# Tracing mutations in an antibody against a PhnB-like protein

The target was a PhnB-like domain-containing protein from Pseudooceanicola: MRVQPFLMFQGTAAEAAETYAGLFPDGSFRIEQAGPDGEAMLLKVSIGGQDLSFLESPVPHAFGFTPTFSLKVDCDTRAEVDHLYGALIDGGSALMELGEYPFSPWYGWLTDRFGLSWQIGISPTE

The starting antibody Fv, with heavy (H:) and light (L:) chains each numbered sequentially: VH: QVQLVQSGAEVKKPGSSVKVSCKASGYTFKYLYIHWVRQAPGQGLEWIGYIILANGNTEYNQKFKDKATITADESTNTAYMELSSLRSEDTAVYYCARLHLLDNYWGQGTLVTVSS VL: DIQMTQSPSTLSASVGDRVTITCSASSSVMLLHWYQQKPGKAPKLLIYTASNLQSGVPARFSGSGSGTEFTLTISSLQPDDFATYYCHQAFGGQRTFGQGTKVEVK

Predicted complex (target, then binder):
């Protein structure tokens, strides 16, 4: 039995999948299911050792992503944090500005241009 | 040692514009946020917006979206704020600031006076 | 847009008094900071994230609260503490200051 994060986008699933896969060294994505015009409807995304599914919603919804759910990236270096933060903040907005915090020597919390929340920082494992 | 040094005081006529500078020194972080805050005489602090020096990304207080334009020159570590269509109620001290909780520094303030 | 309302707007006090200033937000705030400002000077950070004292700030200052209600307390007012105090919400895209609380000599 496996748990897999399943993310629903409203028009941007393929762009998000390509963007995120390109940011991680071992990142990849594939189209699992396409619609009648060849548009991606379901994508499988692998980033940072985590498998994700991205659904393109077939209908509009009044709800979307909220910061109560984030993808948290545990980085080893400031350079890794800067790389991810810099790419994801473009067209997005900061919830907590990138910098030093009492709980992390280098950390930021953002919502990206697709509405997904990310927490990116150097933090102790466990 | 981080420092924020602002341009000098300005006296302007109504309807004109002004551009205030804020030069950051003392560190080289890639994603420095520079905030702008104003204080009219005898009044409280109002947040105008911020810019990220490295990429020019901005956020504005809705009140100031049509008044202020925040820009940056990463090569000189300098942020700018331009105020347009100046009115007498735009008379204030304008601060630039780093408002991060462990990295909190304010410029000296720039008095902008708008009078006939 | 989160509205920040401070109470009181002005407070008259004597040296040695316990001073309490409140800040109410129109919706929940995760990053609430307190600033002190003296006439003719830039604001100075006192307390970050509701309750953490900034380095070099006297222990008589303390902060408490969460969600929508926050309190700044000066346990025994000193002559240096006559100033204006602002709360500041710094979480998310919008950053807002309270209107200020002036603490003045009784």
């Amino acid at each position: 039995m496996r748990v897999q994060p399943f993310l629903m986008f409203q028009g941007t699933a393929a762009e998000a999948a390509e963007t995120y896969a390109g940011l991680f060294p071992d990142g990849s994505f594939r189209i699992e299911q396409a619609g009648p015009d060849g548009e991606a409807m379901l994508l499988k995304v692998s980033i940072g050792g985590q498998d994700l599914s991205f659904l393109e919603s077939p209908v509009p919804h009044a709800f979307g992503f909220t910061p109560t759910f984030s993808l948290k990236v545990d980085c080893d270096t400031r350079a890794e944090v800067d790389h991810l933060y810099g790419a994801l903040i473009d067209g997005g907005s900061a919830l907590m500005e990138l910098g030093e915090y009492p709980f992390s020597p280098w950390y930021g919390w953002l919502t990206d241009r697709f509405g997904l929340s990310w927490q990116i920082g150097i933090s102790p494992t466990e | 040692q981080v420092q924020l040094v602002q341009s000098g005081a300005e006296v302007k006529k109504p309807g004109s514009s002004v551009k205030v500078s804020c030069k950051a020194s003392g560190y080289t972080f890639k994603y420095l946020y520079i905030h702008w805050v104003r204080q009219a005489p005898g009044q409280g602090l109002e947040w105008i917006g911020y810019i990220i020096l490295a990429n020019g990304n901005t956020e504005y207080n809705q009140k100031f979206k049509d008044k202020a334009t925040i820009t940056a020159d990463e090569s000189t570590n300098t942020a700018y704020m331009e105020l347009s269509s100046l009115r007498s109620e735009d008379t204030a001290v304008y601060y630039c600031a780093r408002l991060h909780l462990l990295d909190n520094y304010w410029g000296q303030g720039t008095l902008v006076t708008v009078s006939s | 847009d989160i509205q920040m309302t401070q109470s009181p707007s002005t407070l008259s006090a004597s040296v040695g008094d316990r001073v309490t200033i409140t800040c109410s937000a129109s919706s929940s705030v995760m990053l609430l900071h307190w600033y002190q400002q003296k006439p003719g000077k830039a604001p100075k950070l006192l307390i970050y994230t509701a309750s953490n004292l900034q380095s070099g700030v006297p222990a008589r200052f303390s902060g408490s609260g969460s969600g929508t209600e926050f309190t700044l307390t000066i346990s025994s007012l000193q002559p240096d503490d006559f100033a204006t105090y602002y709360c500041h919400q710094a979480f998310g895209g919008q950053r807002t200051f309270g209107q200020g609380t002036k603490v003045e000599v009784k």

All structures and binding effects described here were predicted, not measured.

## The rim near target Y101, P102 and W106

Trial 1 changed Y to S at position L:48, a framework residue that grazed target P102. The mutation was predicted to destabilize the complex, so the starting design remained the running best. No reliable pose emerged, but the ring may have mattered more than its faint contact suggested.

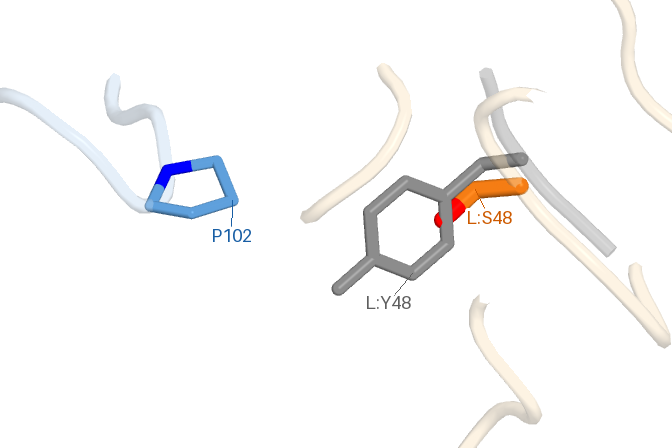
Y to S at position L:48, with the old side chain gray, the new one orange and target P102 blue. Each close-up shows one of several predicted models, with close polar atoms joined by dashes; only those that persist from model to model count as bonds in the text.

Trial 2 combined F to Y at position H:29 with L to I at position H:101. The original residues rested against target W106 and Y101, respectively. Predicted stability was essentially unchanged, and neither mutation was kept. Both replacements retained their partners, as similar side chains often do, and L:G93 gained a backbone hydrogen bond with target A94.

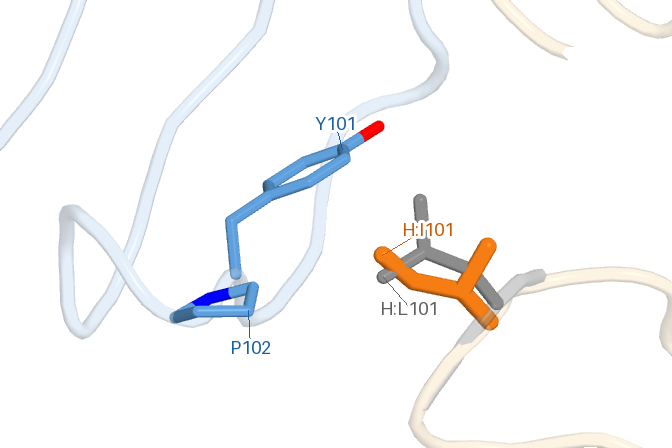
L to I at position H:101, beside target Y101 and P102.

## The strand through target A94 and its surroundings

Trial 3 paired Y to R at position H:33 with G to A at position L:92. The tyrosine had hydrogen-bonded to target Y85 and lain against A94 and E97, while the glycine shared a backbone hydrogen bond with target L95. The pair was predicted to destabilize the complex greatly and was dropped. The pose became uncertain; either the new charge or crowding by the added methyl group could have been responsible.

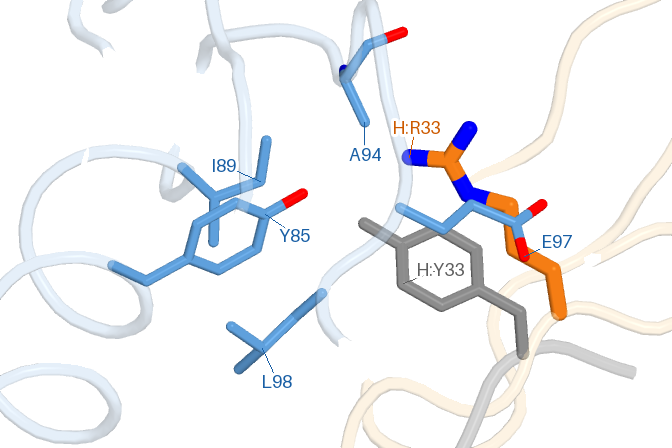
Y to R at position H:33, among target Y85, I89, A94, E97 and L98.

Trial 4 introduced L to D at position L:31, which had leaned on target M96. Severe destabilization was predicted, and the starting design stood. The antibody could not be placed confidently. A carboxylate is costly to remove from water, and a nonpolar methionine probably offered little in return.

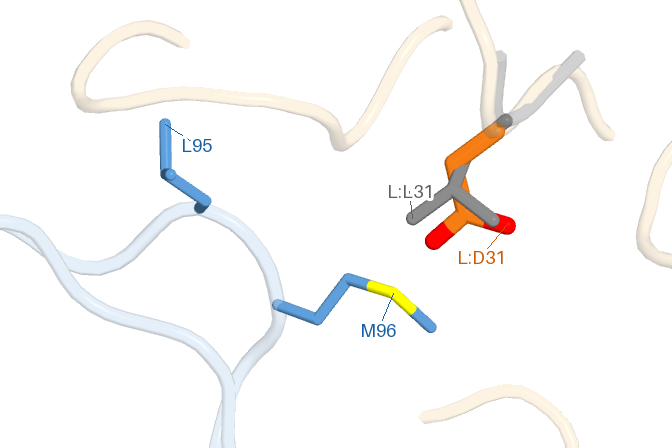
L to D at position L:31, near target L95 and M96.

Trial 5 revisited L to I at position H:101, now with G to P at position L:93. The leucine had contacted target Y101, and the glycine had brushed target A94. Together they were predicted to stabilize the complex, and both entered the running best. H:I101 stayed against Y101, L:P93 lightly touched target S93, A94 and L95, and H:E59 gained a hydrogen bond to S93. Proline restricts the backbone and may have steadied its loop, although neither mutation was tested alone.

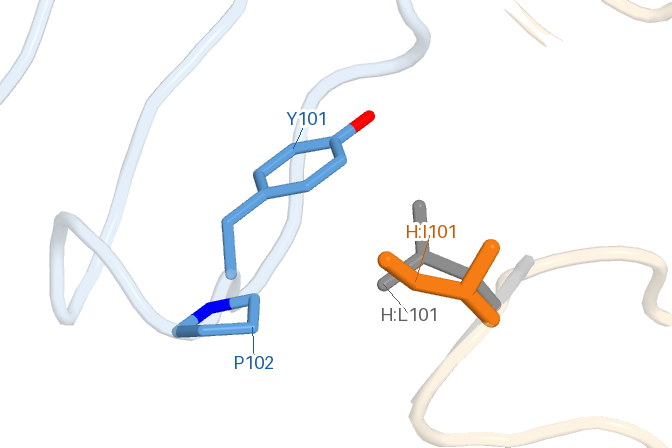
L to I at position H:101, with target Y101 and P102.

Trial 6 made two mutations, F to L at position H:29 and Y to S at position L:48. These rings had pressed against target W106 and skimmed target P102, respectively. The combination was predicted to destabilize the complex sharply and was discarded. No dependable pose was found. The serine had already been unfavorable alone, and losing a second ring may have added to the cost.

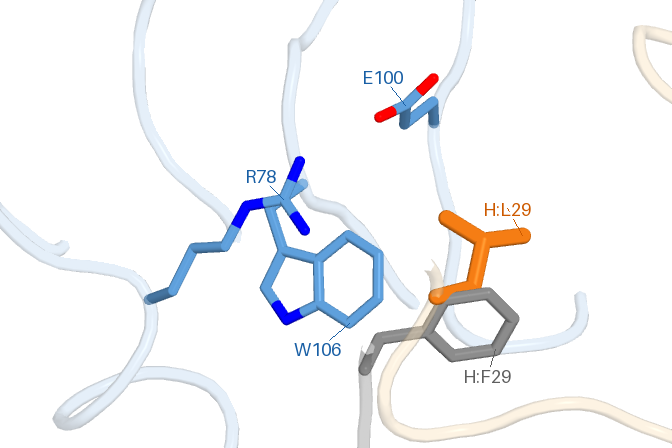
F to L at position H:29, near target R78, E100 and W106.

## Light-chain CDR3 beside target L95

Trial 7 changed A to G at position L:90, where alanine had made only glancing contact with target L95. This was predicted to stabilize the complex and was carried forward. The glycine's contact stayed marginal, but L:R95 gained a hydrogen bond to the backbone of target A94. The benefit was plausibly indirect, with removal of the methyl group letting the loop settle against the strand.

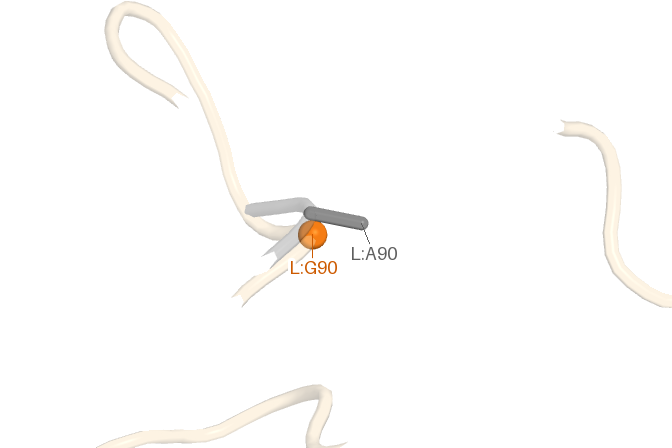
A to G at position L:90, with no target residue close enough to draw.

Trial 8 substituted G to S at position L:92, whose backbone had bonded to that of target L95. The prediction was a strongly destabilized complex, so glycine stayed. No trustworthy pose resulted. Since serine has the same backbone bonding groups, the likelier problem was a lack of room, or a loop shape that favored glycine.

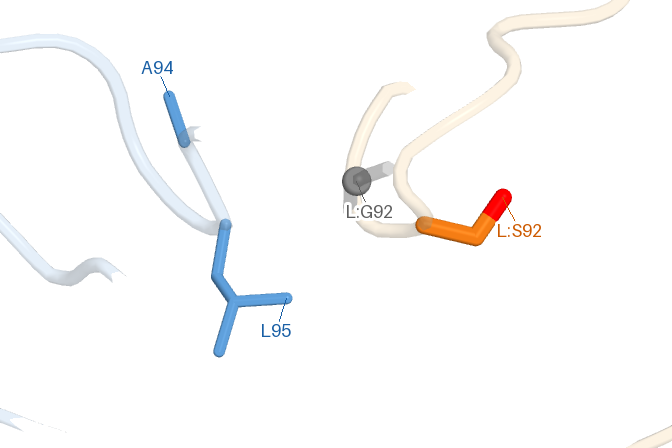
G to S at position L:92, beside target A94 and L95.

## Around the target loop from E97 to P102

Trial 9 joined F to V at position H:29 with H to I at position H:35. The phenylalanine had lain on target W106, while the histidine touched and hydrogen-bonded to target E97. A large predicted destabilization ruled the pair out. H:V29 still reached W106 and H:K30 picked up target D82, but H:I35 made no lasting target contact. Both H:Y50 and L:R95 lost hydrogen bonds to the backbone of target A94. Depriving E97 of a polar partner was a plausible cause, though the smaller valine could have contributed.

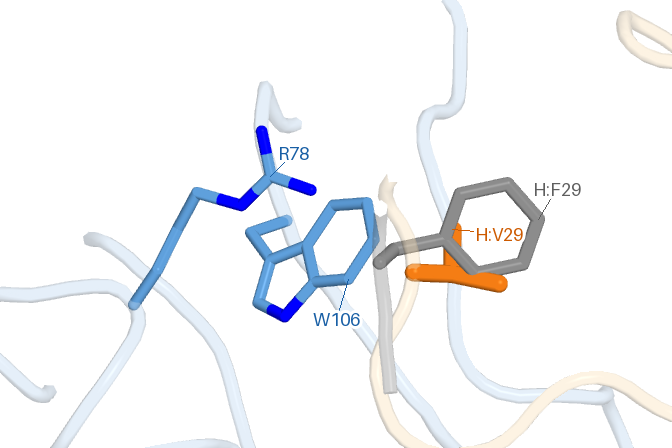
F to V at position H:29, with target R78 and W106.

Trial 10 tested Y to V at position L:48, at the fringe of target P102. It was predicted to destabilize the complex and was not kept. Valine had no persistent contact with the target. With both serine and valine unfavorable, tyrosine's size seemed important, perhaps for reaching P102 or supporting nearby antibody loops.

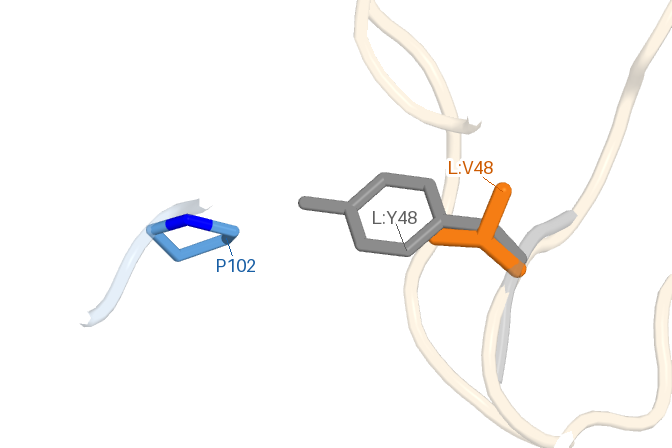
Y to V at position L:48, near target P102.

## The patch of target L95, M96 and W109

Trial 11 coupled L to V at position H:102 with F to M at position L:91. The leucine had spanned target E100, Y101 and P102, and the phenylalanine had covered target L95, M96 and W109. These mutations were predicted to destabilize the complex substantially and were set aside. H:V102 retained only E100, and L:M91 lost M96. H:H100 gained packing against E100, while H:N57 lost its hydrogen bond to the backbone of target I89. Poorer nonpolar coverage at either mutated site could have explained the result.

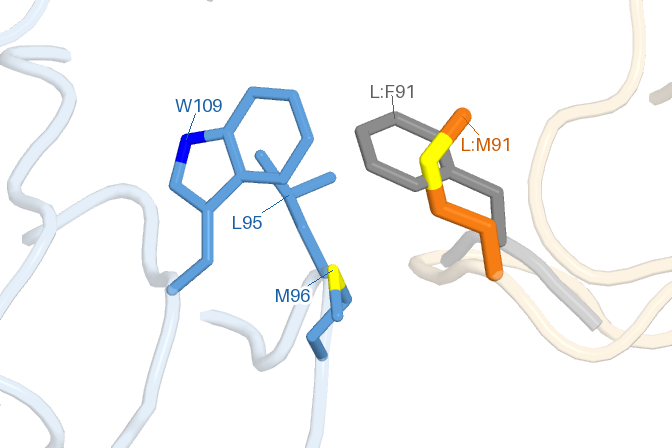
F to M at position L:91, with target L95, M96 and W109.

Trial 12 altered the ring over that same patch by itself, with F to I at position L:91. Strong destabilization was predicted, leaving the running best unchanged. Isoleucine held target L95 and W109 but missed M96, and H:H100 again gained packing against target E100. Hydrophobicity alone appeared insufficient: spanning the patch probably required a broad, flat ring.

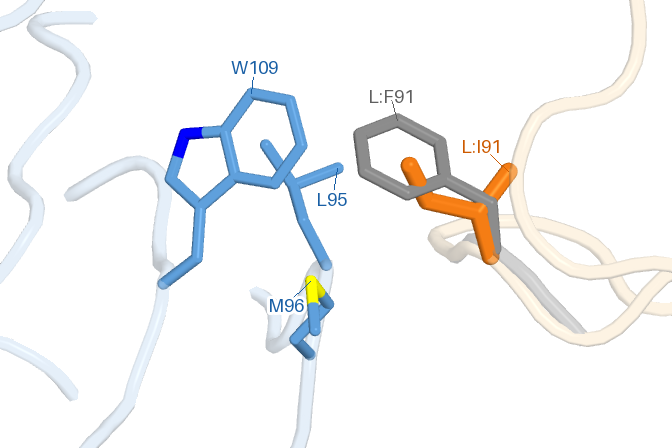
F to I at position L:91, beside target L95, M96 and W109.

## Hydrogen bonds to target E100, L95 and Y85

Trial 13 changed H to K at position H:100. The histidine had nestled against target G99 and Y101 and hydrogen-bonded to the backbone of target E100. Lysine was predicted to destabilize the complex severely and was rejected. The pose was unresolved, but a flexible, charged chain presumably could not reproduce the compact ring's combination of packing and bonding.

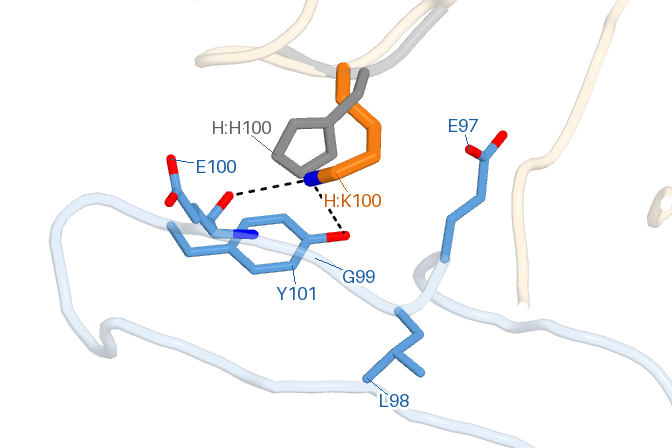
H to K at position H:100, alongside target E97 through Y101.

Trial 14 introduced G to E at position L:92, the backbone partner of target L95. The complex was predicted to be greatly destabilized, and glycine was retained. No confident placement emerged. Because small, neutral serine had also fared badly, simply adding a side chain seemed a better explanation than charge.

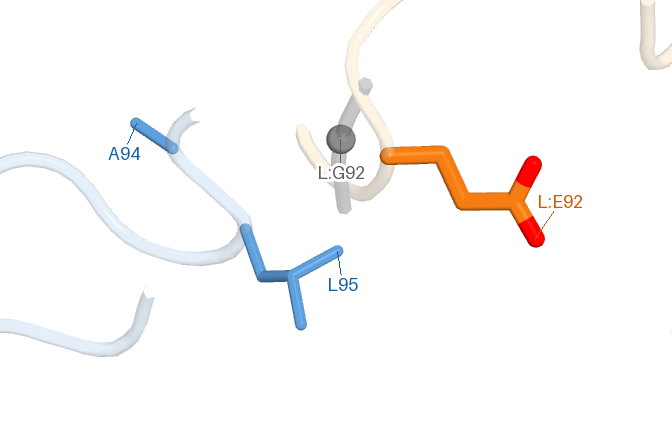
G to E at position L:92, near target A94 and L95.

Trial 15 made the mutation Y to F at position H:33, where tyrosine had hydrogen-bonded to target Y85 and pressed against Y85, A94 and E97. It was predicted to stabilize the complex and joined the running best. Phenylalanine gave up the hydrogen bond but preserved the packing. H:Y50 gained packing against target A94, while H:H35 lost its packing against E97 but kept its hydrogen bond. The hydroxyl may have cost more to bury than its bond repaid.

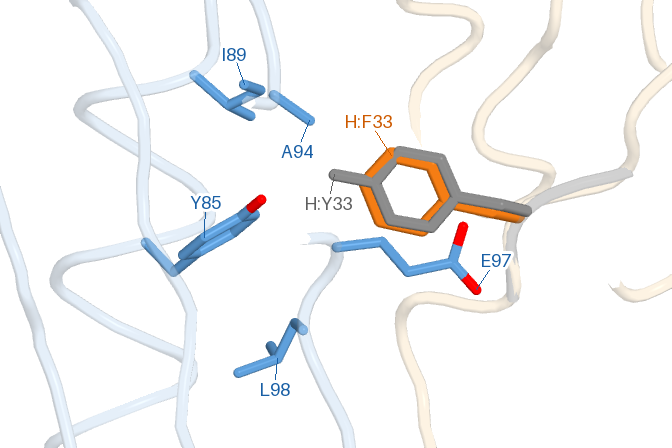
Y to F at position H:33, among target Y85, I89, A94, E97 and L98.

## The whole interface

The overall best design came from trial 15: VH: QVQLVQSGAEVKKPGSSVKVSCKASGYTFKYLFIHWVRQAPGQGLEWIGYIILANGNTEYNQKFKDKATITADESTNTAYMELSSLRSEDTAVYYCARLHILDNYWGQGTLVTVSS VL: DIQMTQSPSTLSASVGDRVTITCSASSSVMLLHWYQQKPGKAPKLLIYTASNLQSGVPARFSGSGSGTEFTLTISSLQPDDFATYYCHQGFGPQRTFGQGTKVEVK

It carried Y to F at position H:33, L to I at position H:101, A to G at position L:90 and G to P at position L:93. Together, these were predicted to stabilize the complex greatly relative to the start.

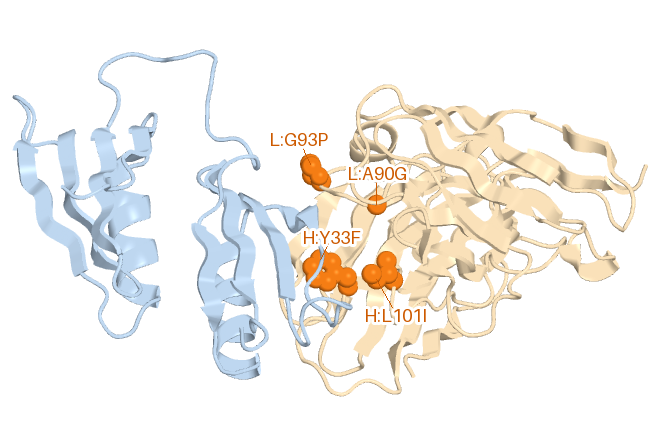
The final complex, with the target pale blue, the antibody pale orange and the mutated side chains as orange spheres.

Against this target, the predictions favored well-fitted nonpolar side chains: phenylalanine at L:91 over target L95, M96 and W109, leucine at L:31 against M96, and phenylalanine at H:33 against Y85, A94 and E97. Beside the target strand, they favored glycine at L:90 and L:92, with proline at L:93 supported only jointly with isoleucine at H:101. Along the target loop, they preferred histidine at H:100 and tyrosine at L:48.

The best design also met target E97 with a hydrogen bond from H:H35 and a salt bridge from H:R98, and kept H:F29 on target W106 and H:L102 across target E100 to P102, although none of these antibody residues was mutated alone. The predictions argued against putting charges at packing sites, replacing rings with smaller or more flexible groups, and adding a side chain at L:92.